# Side-chain preferences at a nanobody interface with a Roseomonas cytosolic protein

The surface that the nanobody covers on its target, a cytosolic protein from Roseomonas, consists of largely hydrophobic strands bordered by loops bearing polar and charged side chains. Every structure and effect on binding described here comes from computation, not experiment.

Target sequence: MSAVRCFLDLSTAHLSDEDRALLDACAGHDTGEVLCARTPYGWFVFASEERPEISDTLWGLFQAARGQGCEYLLFDRDAPMLEDFATFEWNA

Starting nanobody: EVQLVESGGGLVQPGRSLTLSCAASGFISSFIDTGWYRQAPGKQRELVAAIILTRTDYADSVKGRFTISRDNAKNSIYLQMNSLRPEDTALYYCAALEFSSFETYWGQGTQVTVSS

Folding the sequences together gives this model.
Amino acid sequence: MSAVRCFLDLSTAHLSDEDRALLDACAGHDTGEVLCARTPYGWFVFASEERPEISDTLWGLFQAARGQGCEYLLFDRDAPMLEDFATFEWNA
Amino acid sequence: EVQLVESGGGLVQPGRSLTLSCAASGFISSFIDTGWYRQAPGKQRELVAAIILTRTDYADSVKGRFTISRDNAKNSIYLQMNSLRPEDTALYYCAALEFSSFETYWGQGTQVTVSS
Repeated sequence: MSAVRCFLDLSTAHLSDEDRALLDACAGHDTGEVLCARTPYGWFVFASEERPEISDTLWGLFQAARGQGCEYLLFDRDAPMLEDFATFEWNA
Repeated sequence: EVQLVESGGGLVQPGRSLTLSCAASGFISSFIDTGWYRQAPGKQRELVAAIILTRTDYADSVKGRFTISRDNAKNSIYLQMNSLRPEDTALYYCAALEFSSFETYWGQGTQVTVSS
């Protein structure tokens, strides 16, 4: 087993309000649809190989991470945006 | 099991400085993020400062006055608090998200009281 694990580091701008609500509902719970945890300005998320009940947009991000050999996504407000994926506006 | 232990709190006068320390029993290089939170009586716990990967961030109320840092060799996280105000009075907690477990570990807290 490799001692190196990889995650895709990207902006919370890629999460819709619905995606954020889903991640908040799952964070810190073993029984949620998505294995994830809340970080100070975002979420740390396990990119499962089988699709859970999530949006097309979030599933696309899971697949993007897996396509780069990454098992995780780190969403953070100060991380860069990915050009090929949708971004969403928020009310501050 | 990871344990976080804070120290360095106390009673200080406004305008003075304190340094809080957070010692970890596990390797802090395995944390996705580390941070300091505070909770005043009757209020919700709030983020004060965080290190996320290599990025640092601060609550607006402490920018320019507080500095978070980490020392991997000493397995510790620090909060330098300058120009303390009575509004900074709170129980200060250190917290860390451990990579593989998806668990956030919390310390027991250290009290900071800023009073004349």

Residues are numbered sequentially along each chain, not by an antibody scheme. Initially, the binder's CDR3 covers the strands around target Phe44 and Tyr72, CDR1 extends from target Leu74 to the Pro40 loop, and CDR2 reaches the target's acidic Asp9, Asp76 and Asp78. Each variant carries swaps in the nanobody and is compared with the template, the best design so far.

## 1. R55E

The sequence containing R55E is predicted to bind more loosely, and the template stays. Binder Arg55 forms salt bridges with target Asp9 and Asp76. The variant cannot be placed reliably, but glutamate would presumably turn that attraction into repulsion.

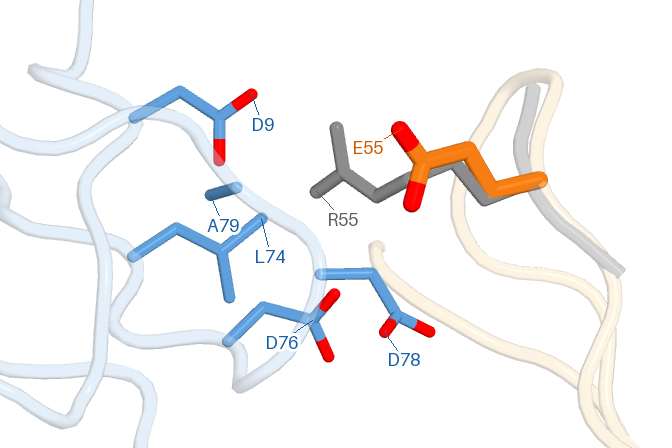
R55E laid onto the template's pose, with the old side chain gray, the new one orange, and target residues, including Asp9, Asp76 and Asp78, blue. Each close-up shows one of several predicted models, with close polar atoms joined by dashes; only those that persist from model to model count as bonds in the text.

## 2. R55I, D57M and F102L

With R55I, D57M and F102L, modelled binding drops, and the swaps are discarded. They remove the charges that pair binder Arg55 with target aspartates and binder Asp57 with target Arg77, along with the ring lying against target Phe44 and Phe46. No dependable pose emerges, and any of these losses could be responsible.

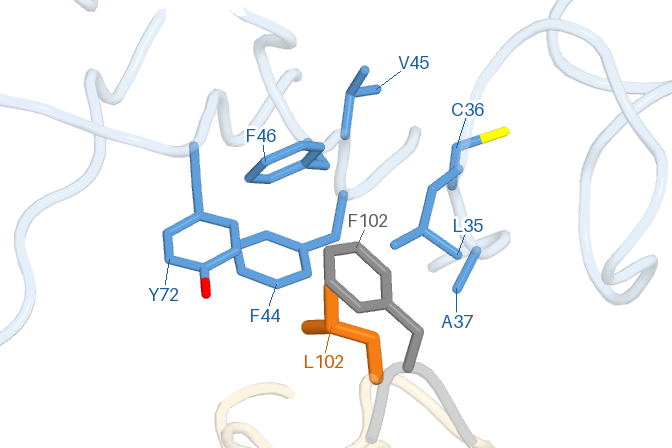
F102L laid onto the template's pose, beside target Phe44, Phe46 and Tyr72.

## 3. I32M, I52H and F102M

The effect of I32M, I52H and F102M is to reduce predicted binding, so none is kept. In the template, binder Ile32 touches target Phe44 and Leu74, binder Ile52 meets target Pro40, and binder Phe102 lies across the strands. Flexible methionines and a polar histidine may fit these surfaces less well, although the variant's geometry is uncertain.

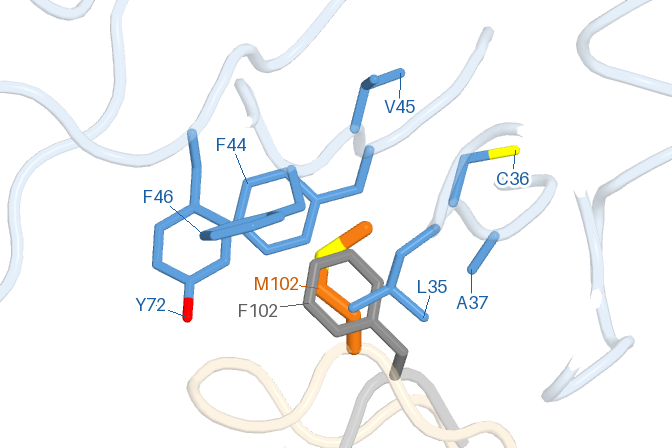
F102M among target Leu35, Phe44, Phe46 and Tyr72.

## 4. L97F

Against the template, L97F lowers computed affinity, and leucine stays. Binder Leu97, in CDR3, rests on target Ala37 and Phe44. A rigid ring may be too bulky for that space, though there is no trustworthy pose to confirm it.

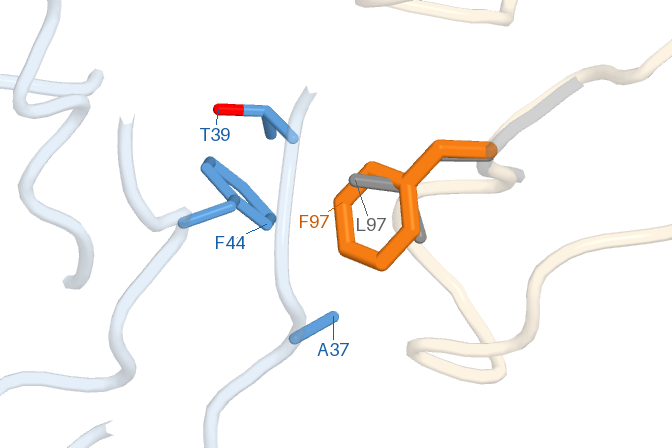
L97F laid onto the template's pose, near target Ala37, Thr39 and Phe44.

## 5. F99Y

The sequence containing F99Y is predicted to bind more tightly and becomes the template. Binder Phe99 lies against target Arg5, Phe44 and Tyr72. Tyrosine loses the Tyr72 contact in this model but keeps the others and hydrogen-bonds to Arg5. A ring with a polar tip probably suits this boundary between aromatic and charged surface.

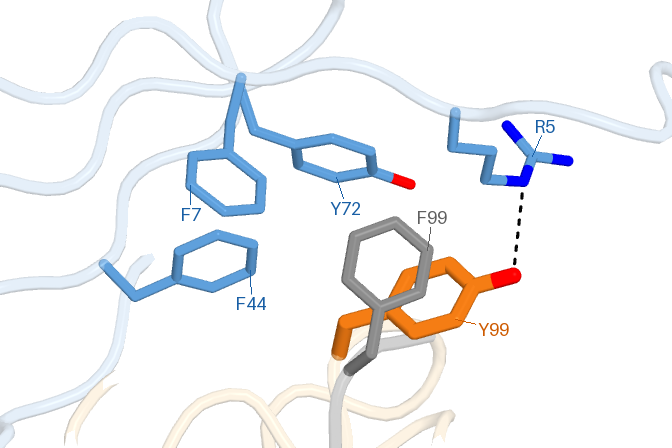
F99Y beside target Arg5, Phe44 and Tyr72.

## 6. F102Y

With F102Y, modelled binding falls sharply, and phenylalanine is retained. Binder Phe102 nestles among target Leu35, Cys36, Ala37, Phe44, Val45, Phe46 and Tyr72. The variant has no reliable placement; a plausible reading is that this mostly nonpolar site offers a hydroxyl neither room nor a partner.

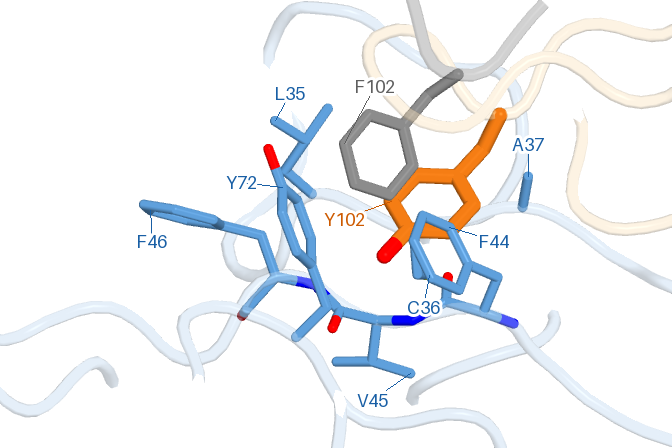
F102Y laid onto the template's pose, among target Leu35, Ala37, Phe44 and Phe46.

## 7. D33F

What D33F does to predicted binding is improve it, and the swap joins the template. Binder Asp33, in CDR1, touches target Pro40, whereas phenylalanine covers Thr39 as well. Proline offers a nonpolar face, which likely suits an aromatic ring better than a carboxylate that is costly to strip of water.

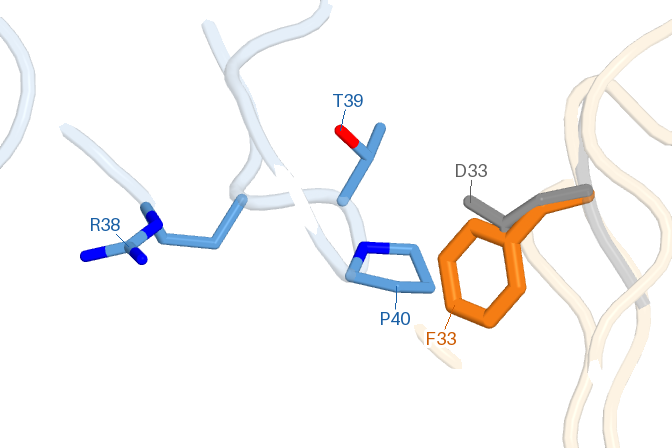
D33F beside target Arg38, Thr39 and Pro40.

## 8. R55S

Relative to the template, R55S lowers expected affinity and is dropped. Binder Arg55 pairs with target Asp9 and Asp76 and leans on Asp78 and Ala79, while serine makes no lasting contact. Since serine is neutral, losing arginine's reach and charge appears costly even without added repulsion.

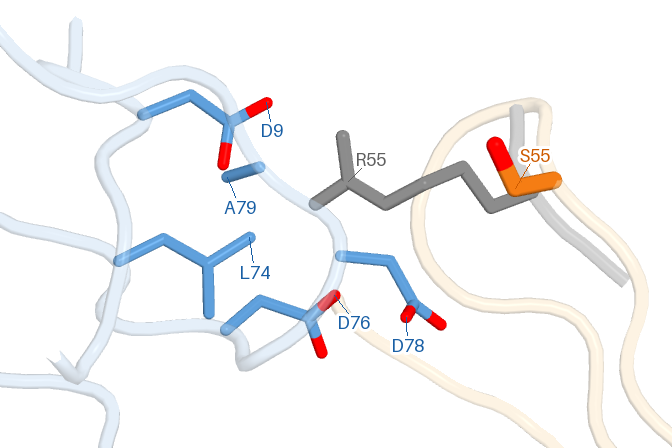
R55S near target Asp9, Asp76 and Asp78.

## 9. S100D

The sequence containing S100D is predicted to bind more loosely, leaving the template unchanged. Binder Ser100 has no persistent target contact, and aspartate only grazes target Arg5. Elsewhere, binder Ala50 gains contact with target Pro40. These contacts do not explain the decline.

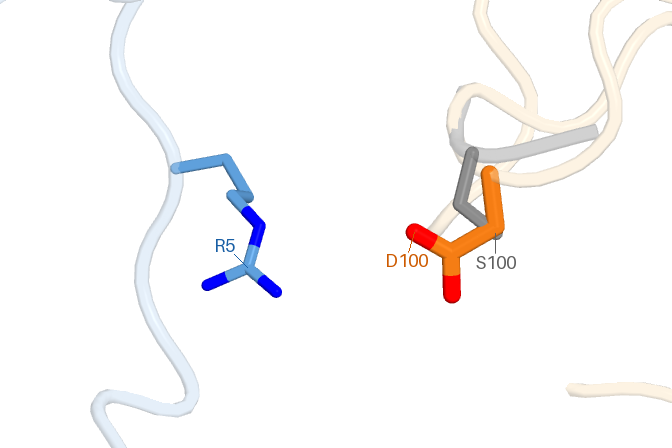
S100D near target Arg5.

## 10. I32M, L53K and F102W

With I32M, L53K and F102W, modelled binding drops steeply, and all are rejected. Binder Ile32 and Leu53 both cover target Phe7 and Leu74. Lysine would bring charge to that nonpolar patch, and tryptophan may overfill the site of binder Phe102. Without a credible pose or separate swaps, the cause remains open.

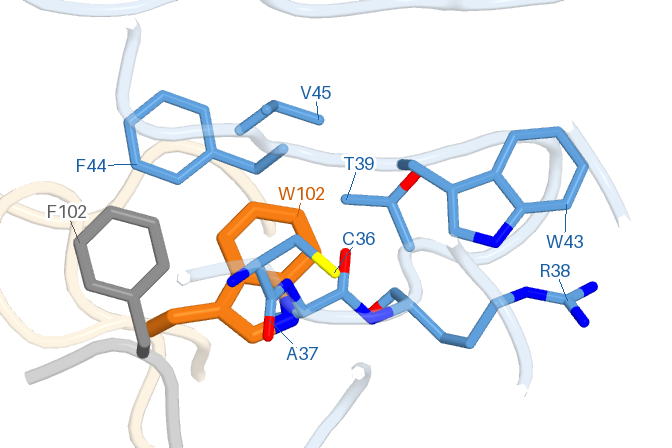
F102W laid onto the template's pose, near target Cys36, Ala37, Trp43 and Phe44.

## 11. F102N

The effect of F102N is to reduce predicted binding greatly, so the template stands. The variant's position is unresolved, but a small polar amide is unlikely to replace the broad contact of binder Phe102 with the target's strands. Together with F102Y, this suggests a site that favors a wholly nonpolar ring.

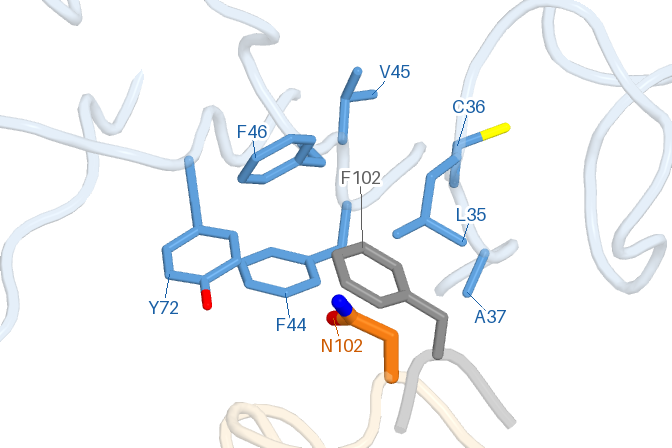
F102N laid onto the template's pose, among target Leu35, Phe44, Phe46 and Tyr72.

## 12. F33L, L53I and Y99I

Against the template, F33L, L53I and Y99I lower computed affinity markedly and are not kept. Binder Leu33 still meets target Thr39 and Pro40, but binder Ile53 keeps only target Phe7, losing Asp9 and Leu74. Binder Ile99 retains target Phe44 while giving up Tyr72 and the hydrogen bond to Arg5. That loss may matter, but neighboring contacts also rearrange, and no swap is isolated.

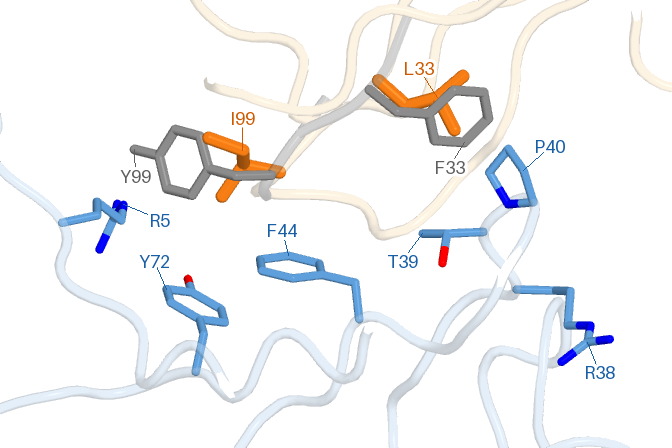
Y99I and F33L with target Arg5, Pro40, Phe44 and Tyr72.

## 13. I52L

The sequence containing I52L is predicted to bind more tightly and becomes the template. Binder Ile52 touches target Pro40 and Tyr41; leucine leaves Pro40 and reaches Tyr41, Leu74 and Asp76. Branching farther from the backbone may let it fit against the strand. Among other adjustments, binder Arg55 gains a salt bridge to target Asp78, while binder Ile32 loses target Leu74.

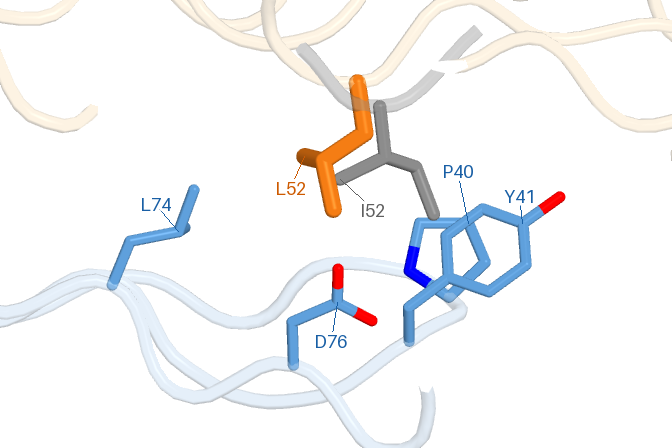
I52L with target Pro40, Tyr41, Leu74 and Asp76.

## 14. I28T, L53G and S100D

With I28T, L53G and S100D, modelled binding rises, and all are carried forward. Binder position 28 has no stable target contact before or after. Binder Leu53 rested on target Leu74, whereas glycine merely brushes Phe7 and Leu74. Binder Asp100, unlike serine, forms a salt bridge with target Arg5 and a hydrogen bond to Tyr72. Binder Ile32, Leu52 and Leu97 also gain contacts.

S100D alone was unfavorable in an earlier template, so its value may depend on its surroundings. Removing the side chain at binder position 53 might let the loops settle differently, but no single swap can take the credit.

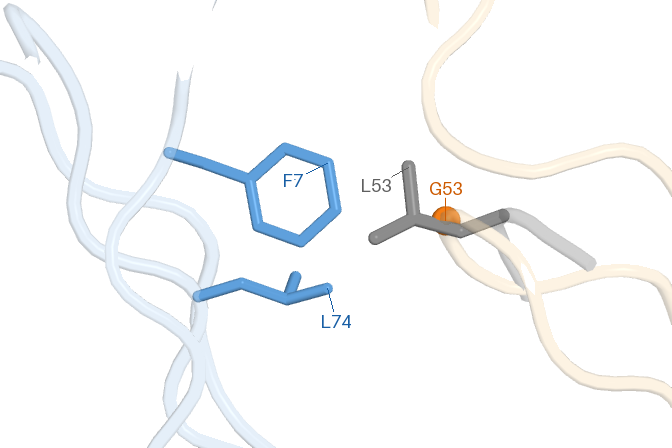
L53G beside target Phe7 and Leu74.

## 15. F33W, D57W and Y99F

What F33W, D57W and Y99F do to predicted binding is reduce it severely, and the template is retained. Binder Trp33 loses target Pro40. Binder Trp57 covers target Pro40 and Tyr41 and hydrogen-bonds to Asp76 instead of Tyr41. Binder Phe99 loses target Phe44 but gains a backbone hydrogen bond to Tyr72. The pose shifts, and binder Ile32 parts from target Phe7 and Leu74, suggesting that added bulk displaces existing packing.

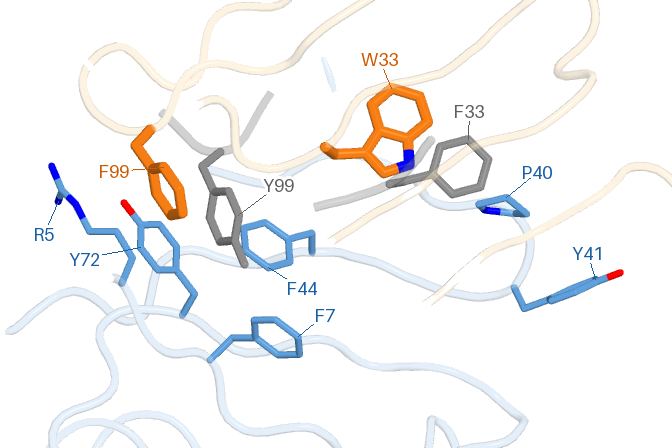
Y99F and F33W with target Arg5, Pro40, Phe44 and Tyr72.

## 16. I32T

With the template as baseline, I32T greatly lowers expected affinity and is discarded. Binder Ile32 spans target Phe7, Phe44 and Leu74. No convincing pose is found, but the shorter threonine would probably cover less of this hydrophobic patch while burying a hydroxyl.

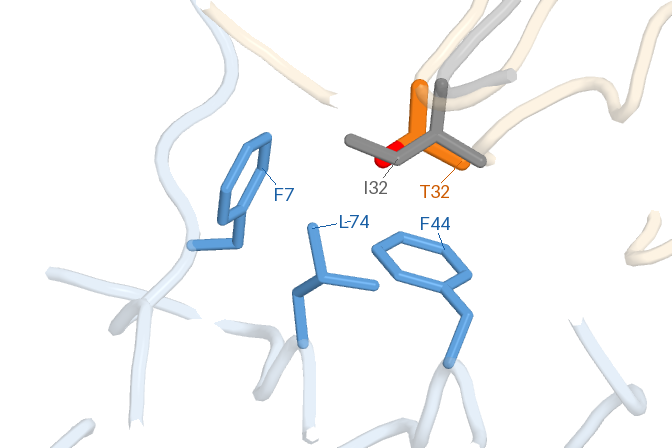
I32T among target Phe7, Phe44 and Leu74.

## What the target wants from a binder

The best design is variant 14, which carries I28T, D33F, I52L, L53G, F99Y and S100D. It is predicted to bind far better than the starting nanobody, with a confidently modelled interface.

Final nanobody: EVQLVESGGGLVQPGRSLTLSCAASGFTSSFIFTGWYRQAPGKQRELVAAILGTRTDYADSVKGRFTISRDNAKNSIYLQMNSLRPEDTALYYCAALEYDSFETYWGQGTQVTVSS

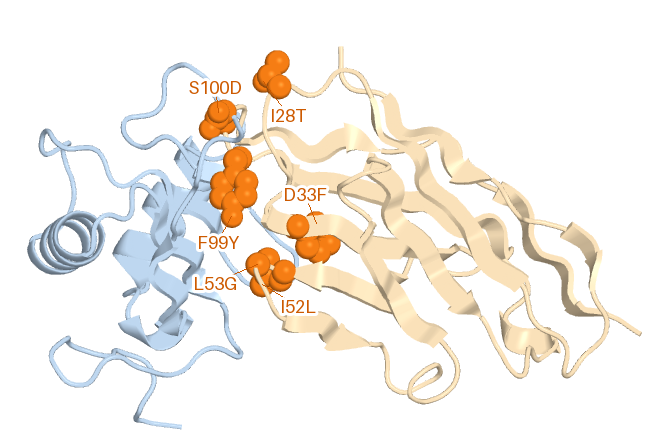
The final complex, with the target pale blue, the binder pale orange, and side chains that differ from the start as orange spheres.

The predictions favor a nonpolar center over the target's strands, with binder Ile32, Leu97 and Phe102 gathered around target Phe44. Toward the target's Pro40 and Tyr41 loop, they prefer phenylalanine to aspartate at binder position 33 and leucine to isoleucine at 52.

At the edges they favor complementary polar groups: binder Arg55 against the target's aspartates, and binder Tyr99 beside target Arg5. Binder Asp100 also pairs with that arginine, although it is favored only in combination with Thr28 and Gly53 in the Leu52 template.

The predictions argue against polar replacements at binder positions 32 and 102, an acidic or short side chain at 55, and a bulkier ring at 97. Tryptophan at 33, 57 or 102 also warrants caution, though it appears only alongside other swaps.